Shaping a nanobody against a TonB-dependent receptor

The starting design is a nanobody of 118 residues, modelled against a face made of strands and adjoining loops on a TonB-dependent receptor from a Porphyromonadaceae bacterium. Every structure and binding outcome here is a computer prediction, and none has been measured.

Target sequence: MKKILITGLFLLSMLQLSAQELAGAFKEGNDSISFAGNKVIFNLSDFSGLSNIKTGEGEFEQTGRYLLVHTNTYSGEKSSFEPSDATLKDSTVIKVVSNNHYVLPGILVELLNKSHKTIAGKVSDENGIVYVEKDPKIVHIKISALGYDEIEFPYNPQQDYLVSVVKKDIIENQTVAFKIDKPDEETLSILLLSDEFEAKNNLEKALEKLDKRAVKNNQLPKQLKKVYIPIYYR

Starting nanobody: EVQLQASGGGLVQPGGSLRLSCAASGIISRITMMSWYRQAPGKQREVVATIFSSGRITYQDSVEGRFTISRDMAKNTVYLQMNSLKPEDTAVYFCNALVKGDTYYDYWGQGTQVTVSS

The predicted pose of the binder on its target:
């Protein structure tokens, strides 16, 4: 048998093996990514030193050592609100909690006009409560904070609100670029390159530029371990 | 005012099950959510599961898939079904209700001990 034929078969085997490696679930602590068919769900802590969880789901494509995730509308838990009848004549009461239902002090509640512009802001107290003077110029309420999923909803002056915010940076309708490596069958090495990637001309050159920037910034990948999650139906 | 009566704790082996109950009385029509909290020795009280008046449910990550919160509207009672119990689930469990009056008020039941030991 010729040396060239053996070398060619070996390269094809490595390419096929690499393409097959993006299946199943990988986890380490609170970090996770799961692949099923051409779909992916990820929850990855922020690589910038803040303890924010970046979350997204959608279809993925792989090009070399790069993973592109085209996120769609997130199907999991988002920030939400529960109205109750207003009791105070001159004030609206807003209670802010996390999705784990911890009271959230120091959260900015913005009051928006018809044009969605902020006309006032109030910060939640130590009980997570904001008192808002009723004003006919107020049309929307917005709650945003670093590391939380933002929520905005219509204001009704006859209602008070319980607002539950999710501690995730939910990425929707974006292309998220990762660098990946599989040193073995049980380990996925992953690094966030961009959470809003655009390539206008040369995809590979754009990704290599981001990769070089990550190296210059001493960004380190996460090492995730393959897991098997039993599914019980009742 | 709202009064909460929690019950159903006990001693169970790892992998076992318990069901906690929290009966609400008083001005219950103003309850916006009910939650189960727990506090292990030397630890801070943490939320375990919540049910909103709308019927929306949330869980702490460590109990999701093992614990189930449910509500009996006729009895004004919230349940926590705890399956596949682990030693780390050992704690005093407390019921909480968030009540909308002129502002939001928290009401607490007494604790019920859950012990998971071999």

Residues are numbered sequentially along each chain, without an antibody numbering scheme. In the binder's CDR3, Y104 lies against target V93, K95, Y161 and L162, while K100 and D106 form salt bridges with target D160 and K95. From CDR2, F52 and R56 reach target E82. Framework V47 rests on target N100, H101 and Y102, and M33 of CDR1 touches target L162.

Each mutant is built on the current lead, the best design so far, and compared with it. Replacements always refer to the binder.

1. Does predicted binding go up, go down or stay flat after Y104→I? Down, by a lot. This CDR3 tyrosine packs against target V93, K95, Y161 and L162 and hydrogen-bonds to the backbone of the last two. With isoleucine, the binder has no reliable placement. The shorter, branched side chain lacks both ring and hydroxyl, so greasiness alone is probably not enough here.

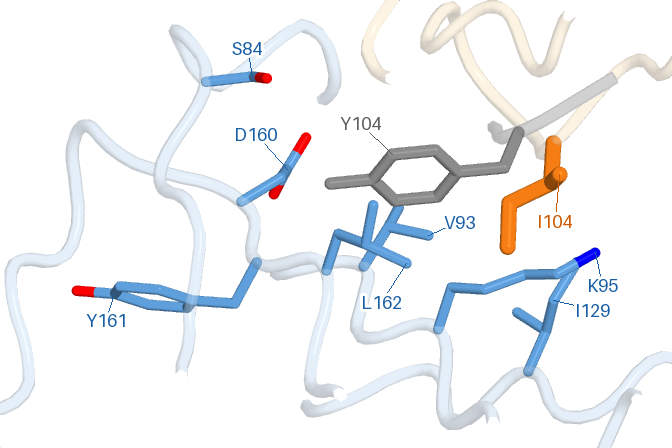
Y104→I overlaid on the earlier pose near target V93, K95, Y161 and L162, with the old side chain gray, the new one orange and target residues blue. The close-ups each come from a single predicted structure, whose polar contacts are dashed; the description keeps to bonds found in a majority of the models.

2. Is T32→G expected to hold the target more firmly than the current lead does? No, less firmly. The CDR1 threonine only grazes target S84 and L162, and the mutant's position is uncertain. Such light contact hardly explains the loss, though glycine may leave the loop too flexible.

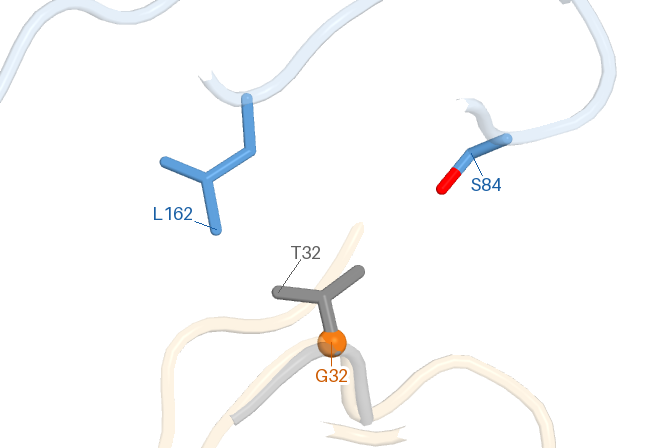
T32→G overlaid on the earlier pose beside target S84 and L162.

3. What affinity change is expected from T103→W + Y104→I? A large decrease. In CDR3, T103 packs on and hydrogen-bonds to target Y131, next to the site that Y104 fills. No dependable pose emerges after the change. Since Y104→I is very damaging by itself, this mutant says little about tryptophan at 103.

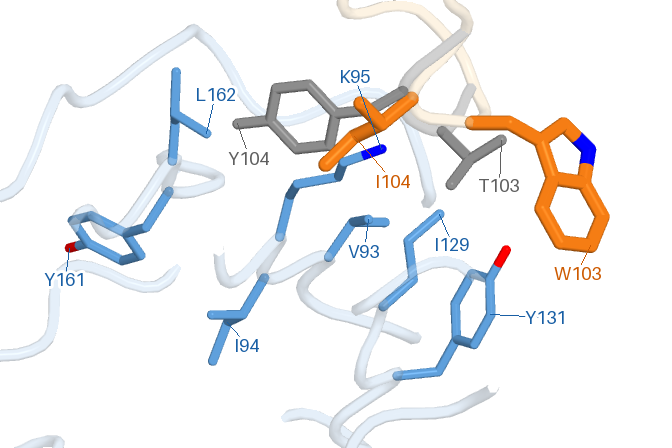
T103→W + Y104→I overlaid on the earlier pose near target V93, K95, Y131 and L162.

4. Does Y59→K + L98→E make a weaker binder in the prediction? Yes, much weaker. Y59 of CDR2 brushes target N100, and L98 of CDR3 packs against target L162. The mutant cannot be placed with confidence. A charged glutamate beside a leucine is a plausible cause, but the lysine may share the blame.

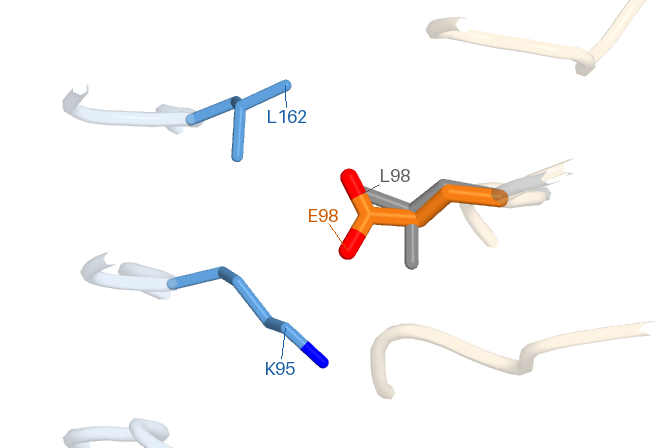
L98→E overlaid on the earlier pose beside target K95 and L162.

5. Would you class T50→I + D102→S as enhancing, reducing or neutral for predicted affinity? Reducing. T50 of CDR2 rests on target H101, while D102 of CDR3 only skims target T87, L88 and V93. The mutant's pose is unresolved. Each replacement removes a polar group or a charge, but the contacts do not reveal which matters.

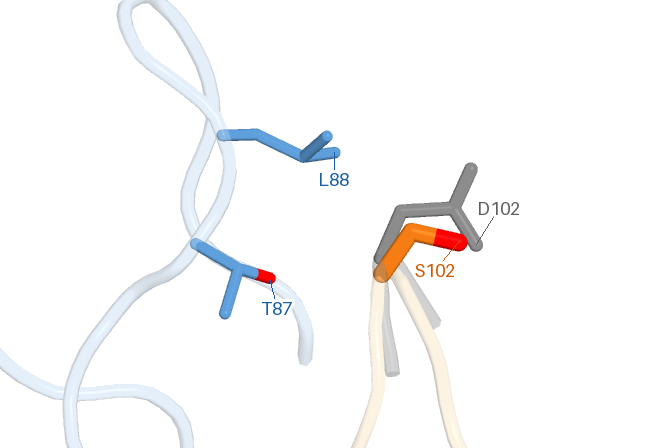
D102→S beside target T87 and L88.

6. Which way does modelled binding move after K100→R? Sharply down. This CDR3 lysine packs against target S84 and D160, hydrogen-bonds to T87 and forms a salt bridge with D160. Arginine keeps the charge, yet yields no trustworthy pose. Its broad, flat tip may not fit where lysine's compact amine does.

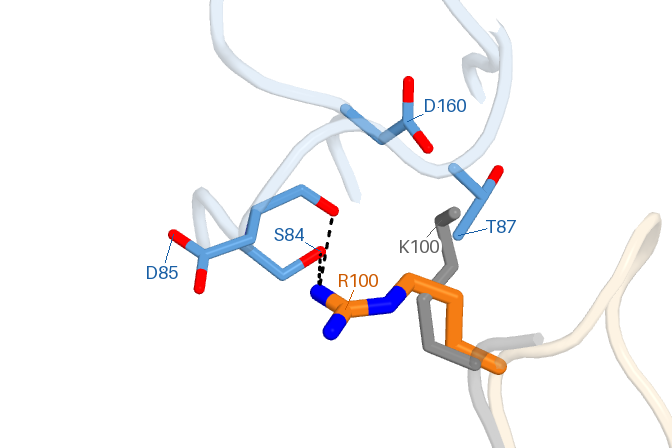
K100→R among target S84, D85, T87 and D160.

7. Do you think N96→F leaves the target more firmly bound in the model? Yes, more firmly. The asparagine, at the base of CDR3, has no consistent partner, whereas phenylalanine packs against target H101. Ring-on-ring contact probably supplies the gain. Elsewhere, the backbone of framework R45 gains a hydrogen bond to target Y102, while binder V47 leaves that tyrosine and R56 loses a salt bridge to target E77. This mutant becomes the current lead.

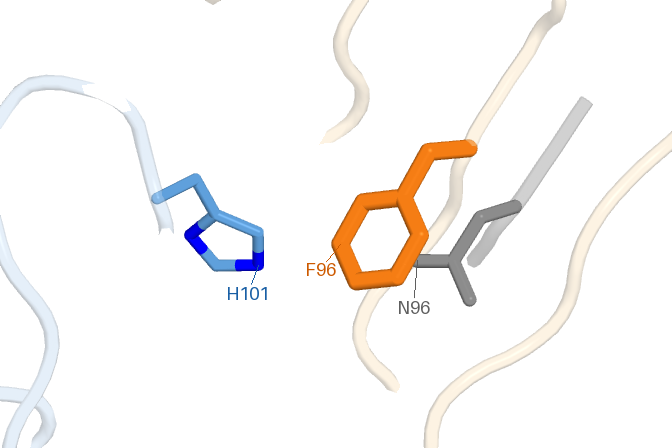
N96→F beside target H101.

8. What should happen to computed affinity with D106→K? A large decrease. The CDR3 aspartate forms a salt bridge with target K95, and with lysine the binder finds no convincing position. Losing that pairing is the likely cause, perhaps compounded by two positive charges facing each other.

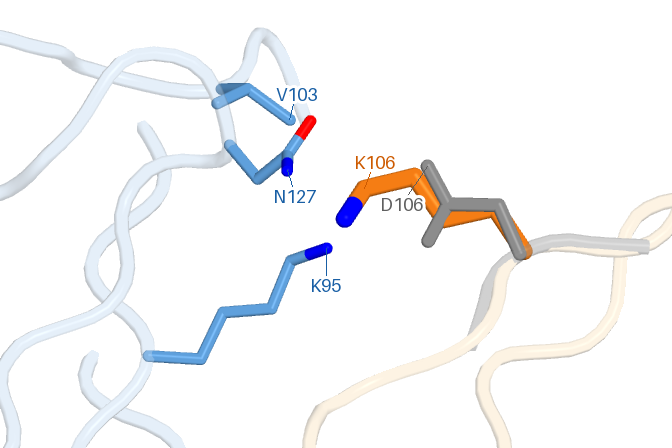
D106→K overlaid on the earlier pose near target K95, V103 and N127.

9. Is I57→L + G101→D predicted to weaken the binder? No, it strengthens it. Position 57 in CDR2 makes no lasting target contact with either side chain. Position 101 in CDR3 keeps its backbone hydrogen bond to target T87. The contacts therefore do not explain the gain, and neither replacement can be credited alone. Both are carried into the current lead.

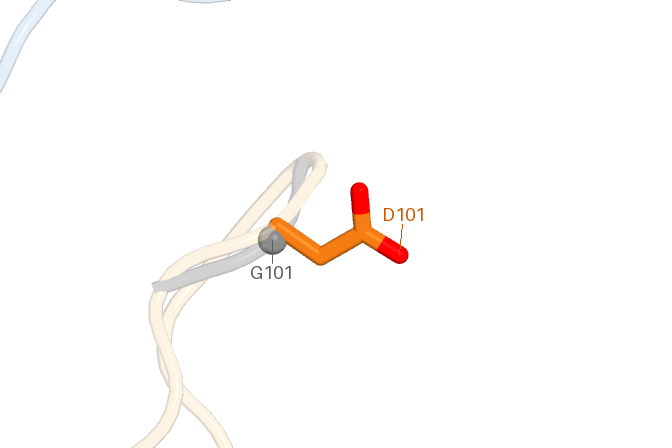
G101→D, with no target residue close enough to be drawn.

10. On this updated lead, is Y104→I enhancing, reducing or neutral for predicted affinity? Strongly reducing. The tyrosine still packs against target V93, K95, Y161 and L162, with its backbone-directed hydrogen bonds intact, and isoleucine again leaves the pose in doubt. Gains elsewhere apparently cannot substitute for this anchor.

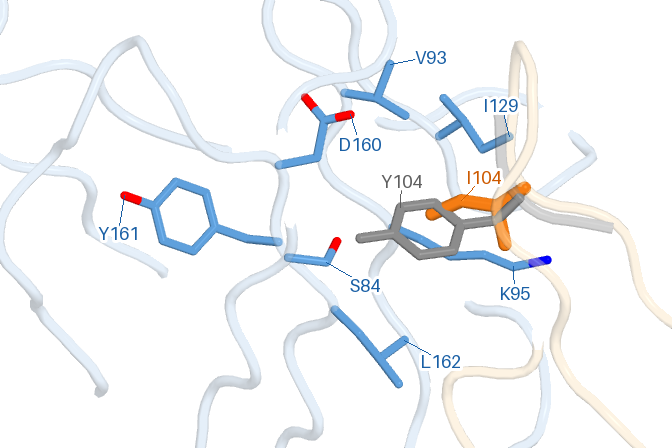
Y104→I among target S84, V93, K95, I129, D160, Y161 and L162.

11. Is predicted binding up, down or flat after D106→W? Far down. Tryptophan cannot form the aspartate's salt bridge with target K95, and the model settles on no clear arrangement. With both a positive and a bulky neutral side chain faring badly, the negative charge looks important, although size could also contribute.

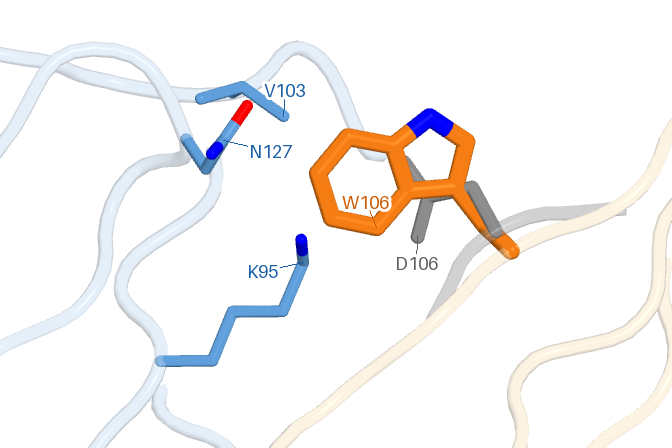
D106→W overlaid on the earlier pose near target K95, V103 and N127.

12. Would you expect T32→F + F52→R to grip more firmly than the current lead? Yes, the prediction is firmer. In CDR1, a threonine that grazes target S84 gives way to a ring that packs on both E82 and S84. In CDR2, arginine keeps the phenylalanine's packing against target E82 and adds a salt bridge. CDR3 also gains contacts: L98 packs on target H101, K100 hydrogen-bonds to the backbone of target D85, and Y104 to target S84. Added surface and complementary charge may both help, and the pair joins the current lead.

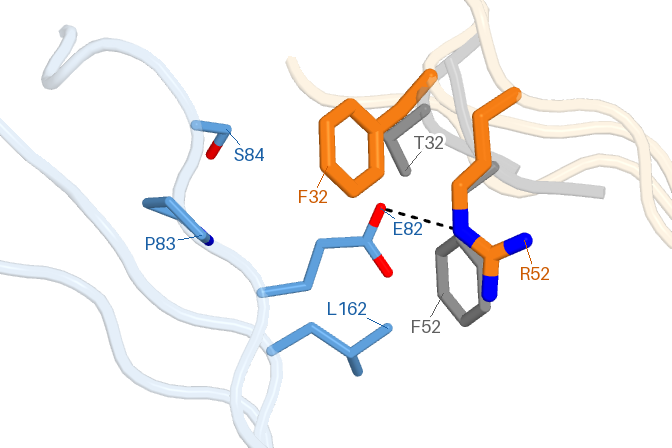
T32→F + F52→R near target E82, P83, S84 and L162.

13. How is affinity expected to change with F32→I? It decreases. The ring's packing on target E82 and S84 is lost, and isoleucine only brushes target L162. The framework contacts shift too: binder Y37 and R45 lose their hold on target N100, while V47 packs against it, and Y37 and M33 gain contacts with target H101. This single replacement suggests that phenylalanine contributes in its own right, probably through its reach and flat face.

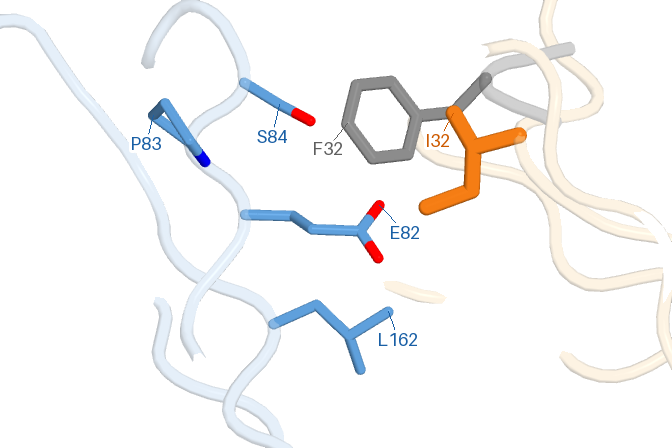
F32→I near target E82, P83, S84 and L162.

14. Does F32→L + M33→Y give a weaker binder in the model? No, binding is about unchanged. Leucine makes only slight contact with target S84, while tyrosine takes over methionine's packing on target L162. Binder Y104 gains a hydrogen bond to the backbone of target D160, but R52 stops packing on target E82, R56 loses its salt bridge there, and L98 leaves target H101. The tyrosine might offset the loss of the ring at 32, though neither replacement is tested alone. The current lead stays.

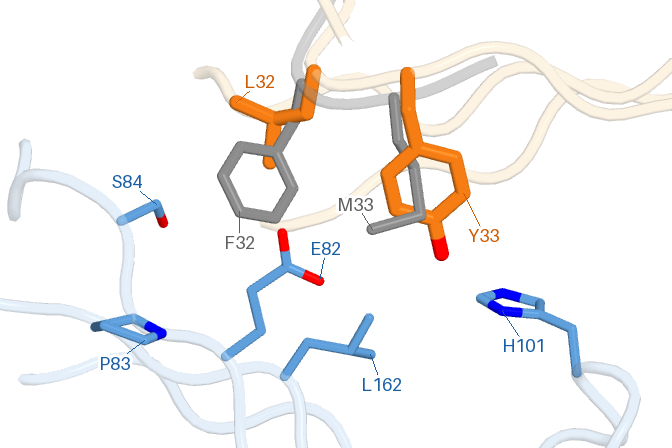
F32→L + M33→Y near target E82, S84, H101 and L162.

15. Where does R52→G + L98→H belong: enhancing, reducing or neutral for predicted affinity? Strongly reducing. Glycine gives up all of arginine's packing and charge pairing with target E82. Histidine only skims target K95 and H101, where leucine packs on H101 and L162. Binder F32 also shifts from target S84 to L162, and R45 loses its hydrogen bonds with target N100. Two contact sites suffer at once, so their shares of the loss cannot be separated.

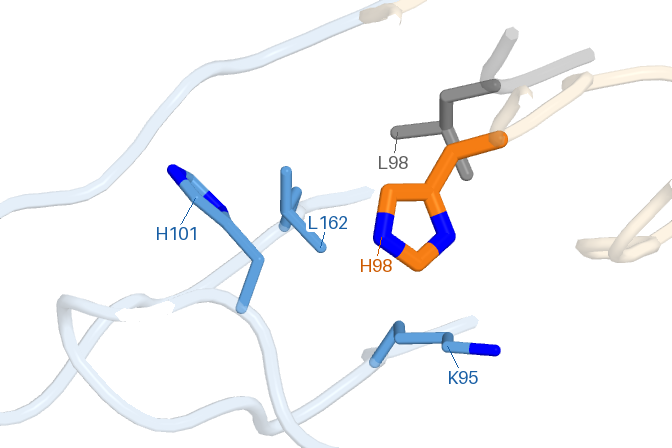
L98→H near target K95, H101 and L162.

The best design overall is mutant 12, which carries T32→F + F52→R + I57→L + N96→F + G101→D. It is predicted to bind far better than the starting design, with a confidently modelled interface.

Final nanobody: EVQLQASGGGLVQPGGSLRLSCAASGIISRIFMMSWYRQAPGKQREVVATIRSSGRLTYQDSVEGRFTISRDMAKNTVYLQMNSLKPEDTAVYFCFALVKDDTYYDYWGQGTQVTVSS

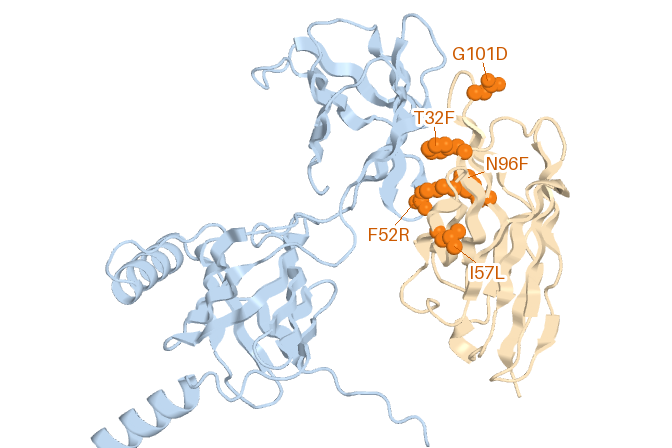
The whole final complex, with the target pale blue, the binder pale orange and side chains that differ from the start as orange spheres.

For this target, the predictions favor a CDR3 anchored by tyrosine at 104, packed among target V93, K95, I129, Y161 and L162. They favor lysine at 100 facing target D160 and aspartate at 106 facing target K95. Around target H101 and L162, the favored surface is nonpolar, with phenylalanine at 96 and leucine at 98. Around target E82 and S84, it is phenylalanine at 32 together with arginine at 52, supported by R56. Binder T103 meets target Y131, and framework Y37, Q44, R45 and V47 lie along target N100 to Y102, though none of these is tested alone. L57 and D101 are favored as a pair, for reasons the contacts leave open.

The predictions argue against isoleucine at 104, arginine at 100, lysine or tryptophan at 106, and glycine or isoleucine at 32. Polar residues at 98, glycine at 52, and isoleucine at 50 with serine at 102 also call for caution, although that evidence comes only from combined replacements.